The difficulty with this site is that it asks for several kinds of chemistry at once. The target is a DUF2267 domain-containing protein from Nostocales, and the binder is a nanobody. The surface it has to cover is mostly helix, with small alanines that leave shallow, greasy spots between histidines and glutamates. Beside them sit a tyrosine and a loop with a phenylalanine and a serine. A binder needs close packing over the alanines, something polar for the acidic end, and nonpolar side chains for the aromatic end. All structures and outcomes here are computed: a structure prediction model judged each interface, and nothing was measured in a lab.

Target sequence: MQYEEFITHVQSLALSDSRVEAERATRATLETIQERIPAEEVQALAEQLPGEIRNYLETSQGQPGQIFNLQEFINRTSQKENIEPTTAAIHVRAVFAVLQNAVVPEKFASFHAYFSHDYEELFTSASSSEVST

Starting nanobody: EVQLVESGGGLVQAGGSLRLSCAASGFTSSDRSTTWYRQAPGKEREWVAAIYPSGSTAYADSVKGRFTISRDNSKNTVYLQMNSLKPEDTAVYYCNVIELPPGEIPRKYWGQGTQVTVSS

Co-folded model of the target and the binder:
Amino acid sequence: MQYEEFITHVQSLALSDSRVEAERATRATLETIQERIPAEEVQALAEQLPGEIRNYLETSQGQPGQIFNLQEFINRTSQKENIEPTTAAIHVRAVFAVLQNAVVPEKFASFHAYFSHDYEELFTSASSSEVST
Amino acid sequence: EVQLVESGGGLVQAGGSLRLSCAASGFTSSDRSTTWYRQAPGKEREWVAAIYPSGSTAYADSVKGRFTISRDNSKNTVYLQMNSLKPEDTAVYYCNVIELPPGEIPRKYWGQGTQVTVSS
């Protein structure tokens, strides 16, 4: 999956008319991910992503490996976007859904295993399991 | 104390079936992701399948349609049902869990492994 396709999917799932908003949402969510998982897992995830998306993880200056709950994840993303937490929650869900499709199953499974049960709403995509024509 | 014990391995003919078990103690299996890996001699450890707290599952392409991961919460046990086994499925199979203690570094726990041998 290339950068343009990644951002287009984020924009669609976030129900956003702004590509700039989708890019900002992607950056902020990935920077929060960089803080939330161990440094070696950040590197493994980054290797699966297109160069511009990968750069959001690799250039982030946060401390990796912090264990915090979903609400704090959303709050940190909200602060990085300068946007209300309710909207940031929509953006976080969109970015996680696109990541699931952009990353090979083994690497996404490894990533998923670092999140506690309260994060499961981000990994249980209703659109992927229930959508049929 | 977190412990994982694999069982159910053995020798089976090609086309046969086995069911592996990963019995957990010291934590509730449904609160964590459980992952099966396998390692053949002289090869890197290979990811096989995972089951998540939601009950959703993921499979490697090489086993999709032949293997099924499941969980029995009453027994605190994760299963790997392996059907249509091939000689290339021969490996030691391990289950893995990551413990996520608040304010601490995540910890990986592995079982001892169970040998699966598929003869032609």

Numbering runs straight along each chain, so it won't match the usual antibody schemes. In the starting model, the binder's S33 packs against the target's A113, and W47 covers P105, E106 and A109. Y52 sits over A109 and H112, P53 over H117 and E120, and S54 hydrogen-bonds to E120. From CDR3, I98 reaches A113 and Y114, L100 reaches Y114, F115 and S116, and P106 reaches P38, I67 and Y114. This design is the first baseline.

### Trial 1: Y52→W

Y52 is in CDR2, where its ring packs on the target's A109 and H112. The mutation swaps in a larger aromatic. By the model, the variant is much less likely to bind, so the baseline stays. The model no longer places the interface with confidence, which leaves no new contacts to read. Perhaps the bulkier indole doesn't fit where tyrosine did.

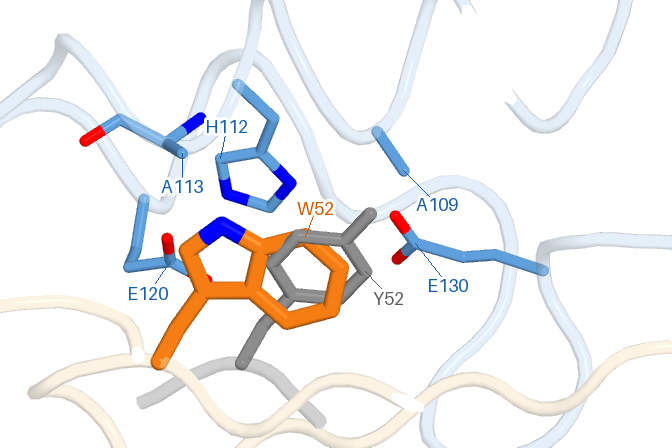
Y52→W in close-up, old side chain gray and new one orange, with the target's A109, H112 and A113 among the residues in blue. Here and below, any dashes link polar atoms that lie close in one sampled model; the description keeps to bonds found in a majority of the models.

### Trial 2: P101→G

P101 is in CDR3 and makes only slight contact with the target's I67. Predicted affinity decreases sharply with glycine here, and the baseline is kept. There is no reliable pose for the mutant. So small a contact can't explain so large a drop; a likelier cause is that glycine makes the loop more flexible than proline does.

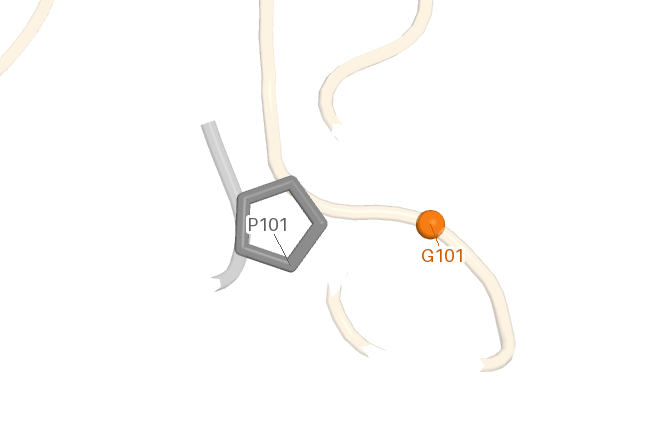
P101→G laid onto the earlier design's pose, with no target residue close enough to be drawn.

### Trial 3: Y52→F with K108→N

Two mutations come together. Y52 packs on the target's A109 and H112, while K108, in CDR3, just grazes Y114. Phenylalanine keeps the ring but drops the hydroxyl; asparagine is shorter than lysine and uncharged. The pair is a far poorer predicted binder than the baseline, which remains in place. With no trustworthy pose, the loss can't be assigned to either mutation, though the missing hydroxyl may contribute.

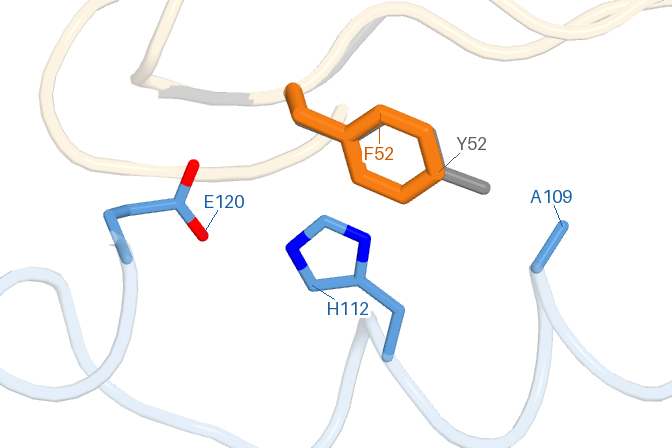
Y52→F laid onto the earlier design's pose, near the target's A109, H112 and E120.

### Trial 4: S33→L

S33, in CDR1, is a small residue against the target's A113. Leucine is bulkier and nonpolar. Here too predicted affinity decreases by a wide margin, and the baseline carries on unchanged. The model gives no dependable contacts for L33. Since serine already sits against the alanine, the added bulk probably has nowhere to go.

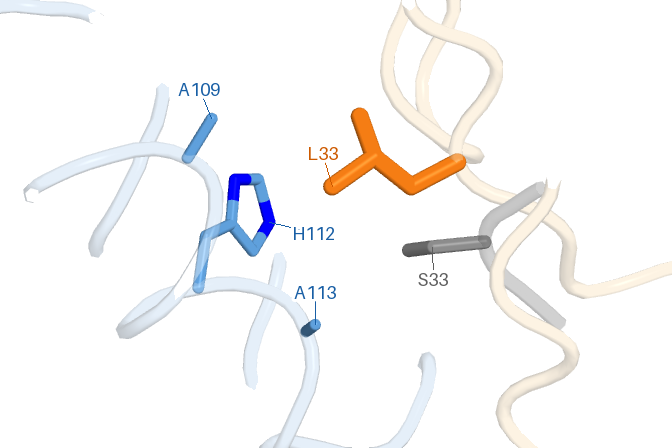
S33→L in close-up, with the target's A109, H112 and A113.

### Trial 5: Y52→L

This is a single mutation at Y52, the residue over the target's A109 and H112. Leucine is greasy but has neither ring nor hydroxyl. The model considers this version much less likely to bind; the baseline is not replaced. Again the interface isn't modelled with confidence. The inference is that nonpolar character alone doesn't stand in for tyrosine.

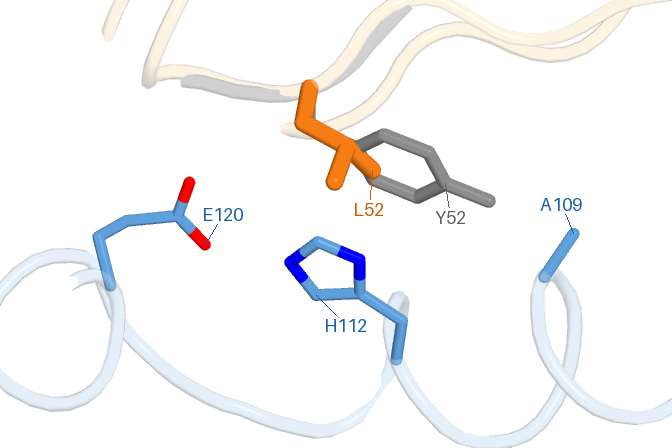
Y52→L laid onto the earlier design's pose, with the target's A109, H112 and E120.

### Trial 6: Y52→A

Alanine removes nearly all of the side chain that packs on the target's A109 and H112. The result is a far poorer predicted binder, and the baseline holds. No new contacts can be trusted. The simplest reading is that losing the ring leaves that part of the helix uncovered.

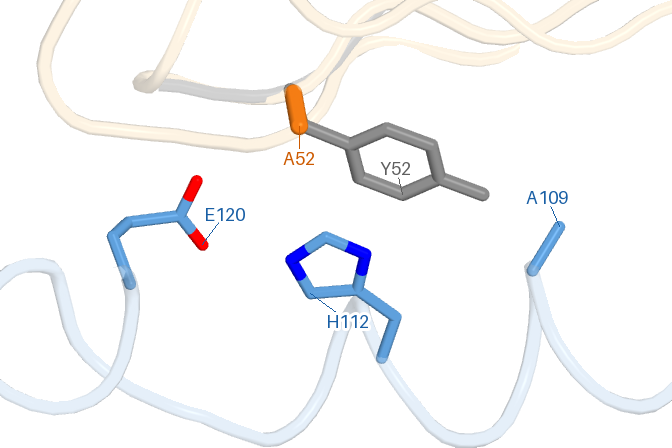
Y52→A laid onto the earlier design's pose, with the target's A109, H112 and E120.

### Trial 7: Y52→N with K108→R

Y52 again starts on the target's A109 and H112, and K108 on the edge of Y114. Asparagine is polar but small, while arginine keeps lysine's positive charge. Predicted affinity decreases, plainly though less drastically than in the trials so far, and the design is not carried forward. The pose is uncertain, and the two effects can't be separated. The lost aromatic ring is a reasonable suspect, since the charge at 108 is preserved.

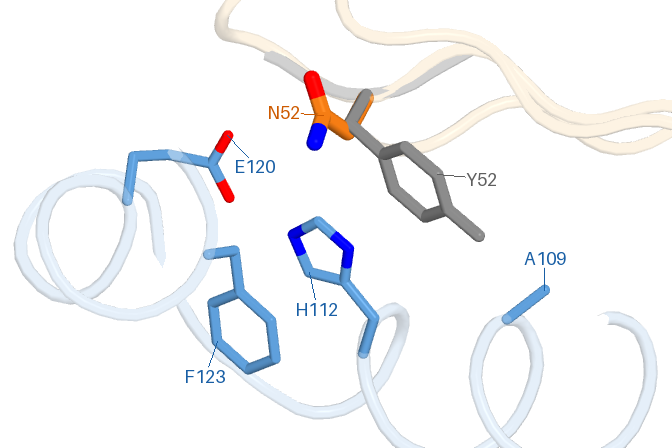
Y52→N laid onto the earlier design's pose, with A109, H112, E120 and F123 of the target.

### Trial 8: P106→M

P106, in CDR3, packs on the target's P38, I67 and Y114. Methionine is also nonpolar, but longer and more flexible. It makes a much poorer predicted binder, so the baseline survives. The model doesn't settle on a pose for M106. One possible reason is that the longer side chain crowds a spot that held a compact one.

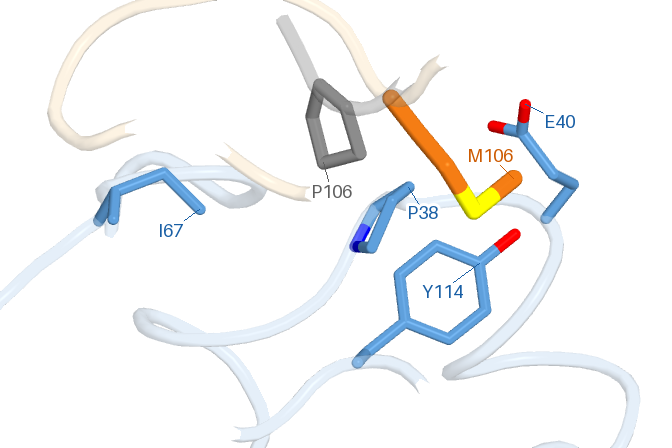
P106→M laid onto the earlier design's pose, with the target's P38, E40, I67 and Y114.

### Trial 9: S54→D with L100→M

In the baseline, S54 in CDR2 packs on the target's E120 and hydrogen-bonds to it, through its backbone as well. L100 in CDR3 packs on Y114, F115 and S116. Together the two mutations make the design far less likely to bind, by the model, and the baseline stays. No confident contacts replace the old ones. Aspartate would bring a negative charge up to the negative E120, a plausible source of trouble, but this trial can't isolate it.

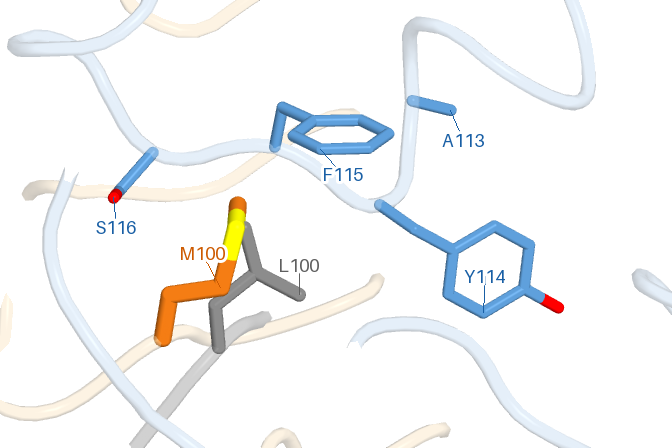
L100→M in close-up, with the target's A113, Y114, F115 and S116.

### Trial 10: S33→I

S33 rests on the target's A113, and isoleucine is a bulky, branched, nonpolar replacement. Predicted affinity decreases greatly, leaving the baseline as it was. The new side chain has no reliably modelled position. As with leucine, the likely problem is size, or the loss of a polar group.

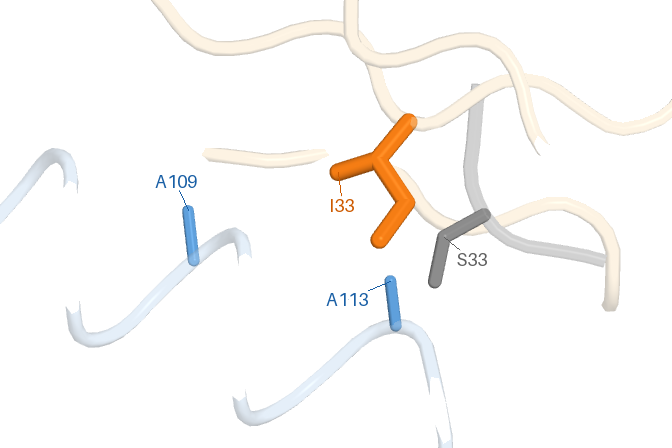
S33→I in close-up, with the target's A109 and A113.

### Trial 11: Y52→K

Lysine replaces the aromatic ring over the target's A109 and H112 with a long, positively charged chain. This variant is a far poorer predicted binder, and it is dropped. The model offers no firm pose. A flexible charged chain is probably a poor cover for an alanine.

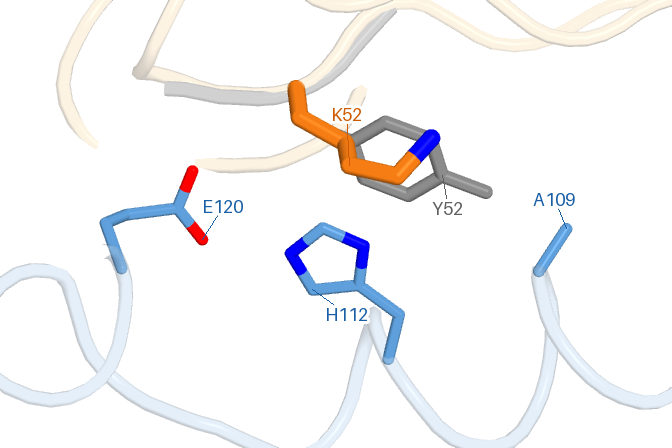
Y52→K laid onto the earlier design's pose, with the target's A109, H112 and E120.

### Trial 12: P53→K

P53, in CDR2, packs on the target's H117 and E120. On paper, lysine could attract E120 by charge. The model disagrees: the variant is much less likely to bind, and the baseline remains. No contact with E120 can be claimed, because the pose isn't confident. Losing proline's compact, rigid shape may cost more than the charge returns.

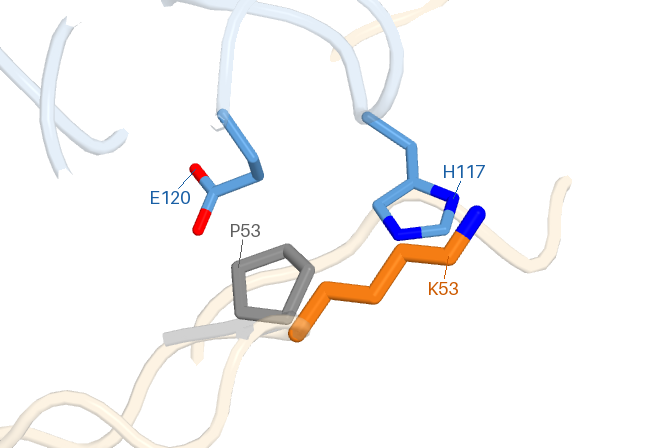
P53→K laid onto the earlier design's pose, with the target's H117 and E120.

### Trial 13: P102→E with P106→A

Both mutations are in CDR3. P102 lightly touches the target's I67, while P106 packs on P38, I67 and Y114. The double mutant is a far better predicted binder and becomes the new baseline. E102 now brushes I67, F68 and N69, while A106 keeps only Y114. Elsewhere, Y52's side chain hydrogen-bonds to the backbone of A109, and G103 pairs backbone to backbone with I67. Perhaps the smaller alanine lets the loop settle closer, but the two mutations were not tested apart.

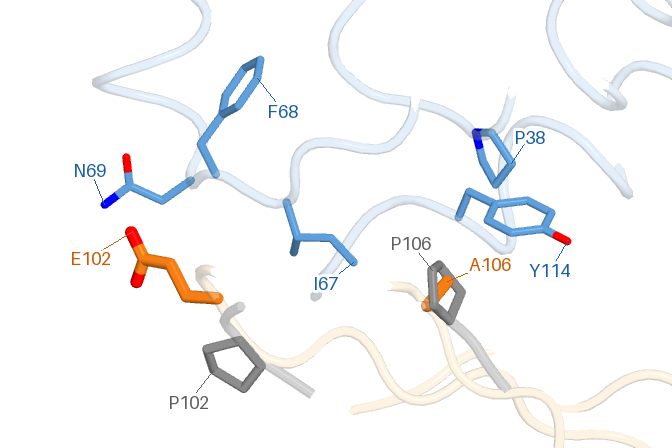
P106→A and P102→E in close-up, with the target's P38, I67, F68, N69 and Y114.

### Trial 14: L100→M

In the new baseline, L100 packs on the target's I67, Y114, F115 and S116. With methionine alone here, predicted affinity is essentially unchanged, so the mutation isn't carried forward. M100 packs on the same four residues, though the G103 backbone bond to I67 disappears. Two flexible, nonpolar side chains of similar size can plausibly do the same job.

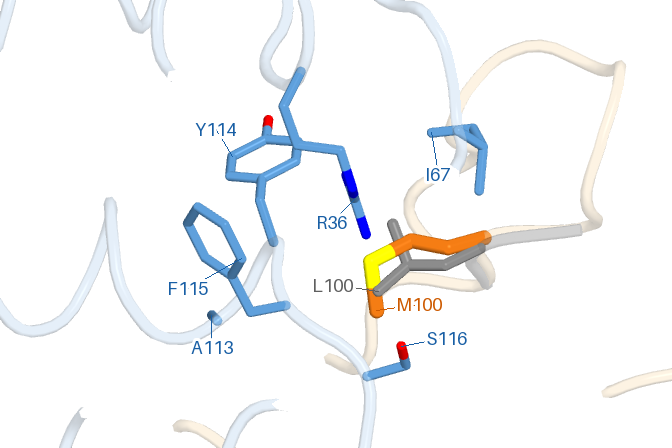
L100→M in close-up, with the target's I67, Y114, F115 and S116 among the residues drawn.

### Trial 15: S54→T with E102→S

S54 holds the target's E120 through side-chain and backbone hydrogen bonds, and E102 brushes I67, F68 and N69. This pair is a much poorer predicted binder, and the baseline stands. T54 still packs on E120, adds H117 and keeps one hydrogen bond, but the backbone one is gone. S102 touches only I67, P53 no longer packs on E120, and the G103 bond to I67 is lost. Threonine's extra bulk may disturb the fit around E120, though either mutation could be responsible.

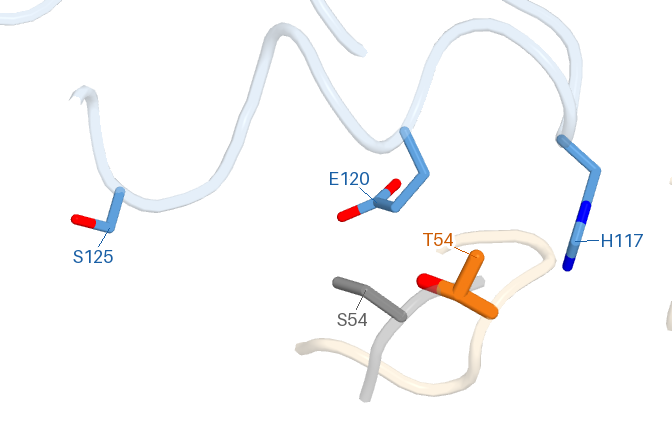
S54→T in close-up, with the target's H117, E120 and S125.

### Trial 16: A58→S

A58, at the end of CDR2, only skims the target's A109. Changing it to serine gives a better predicted binder, a plain gain, and this becomes the baseline. S58 itself still just skims A109. Elsewhere, D31 gains a backbone-to-backbone hydrogen bond with H117, and W47 packs on P105, while Y52's bond to the A109 backbone and K108's bond to Y114 vanish. That mixed exchange doesn't clearly explain the improvement.

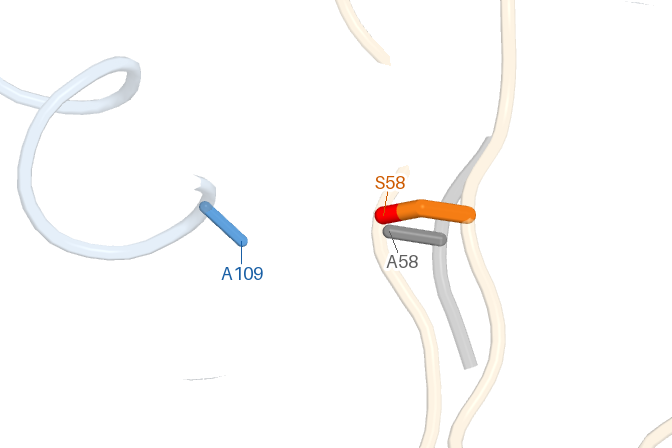
A58→S in close-up, with the target's A109.

### Trial 17: I98→Y

I98, in CDR3, packs on the target's A113 and Y114. Tyrosine is larger and carries a hydroxyl. By the model it is far less likely to bind, so the baseline from the A58→S trial is retained. There is no confident pose to inspect. A big aromatic is probably too much for the space beside A113.

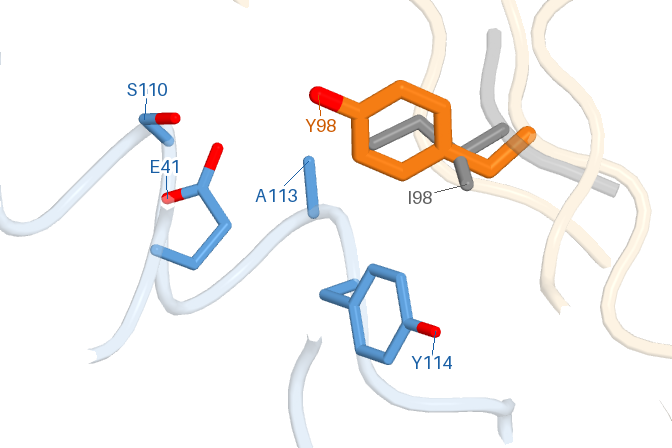
I98→Y in close-up, with the target's E41, S110, A113 and Y114.

The best design overall is therefore the start plus P102→E, P106→A and A58→S, and it is a far better predicted binder than the start.

Final nanobody: EVQLVESGGGLVQAGGSLRLSCAASGFTSSDRSTTWYRQAPGKEREWVAAIYPSGSTSYADSVKGRFTISRDNSKNTVYLQMNSLKPEDTAVYYCNVIELPEGEIARKYWGQGTQVTVSS

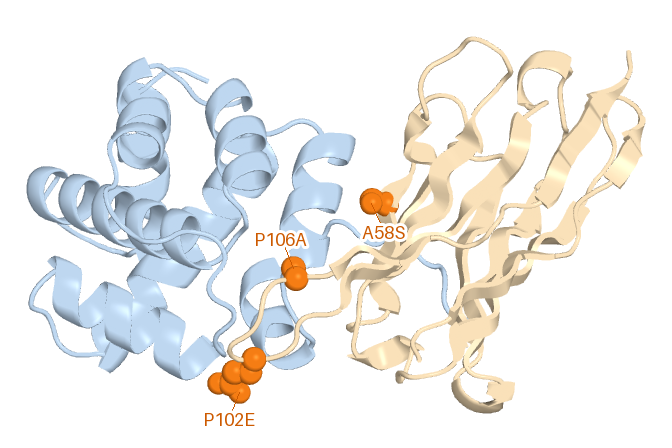
The whole final complex, target in pale blue and binder in pale orange, with the side chains that differ from the start as orange spheres.

### What this target wants from a binder

The predictions favor tyrosine at 52, over A109 and H112. All six replacements do worse, whether aromatic, greasy, small or charged, although F and N each came with a change at K108. They also favor a small serine at 33 against A113, where both bulky replacements fail, and isoleucine rather than tyrosine at 98.

Near H117 and E120, keep the proline at 53 and the serine at 54. Lysine at 53 does badly despite its charge. Aspartate and threonine at 54 both appear in failing pairs, so the case against them is suggestive, not isolated. For aspartate it is a little stronger, because its partner, L100→M, proves neutral alone, albeit on a later baseline.

Toward Y114 and F115, position 100 wants a flexible nonpolar side chain, and leucine or methionine will do. Position 106 seems to favor something compact: methionine fails there, while alanine belongs to the pair that helps most. Glutamate at 102 shares that credit, and its own part is unknown. Keep proline at 101, and take serine at 58 as a useful mutation whose benefit the contacts don't explain.

In short, avoid bulk over the alanines, avoid adding negative charge beside E120, and be wary of loosening the CDR3 loop.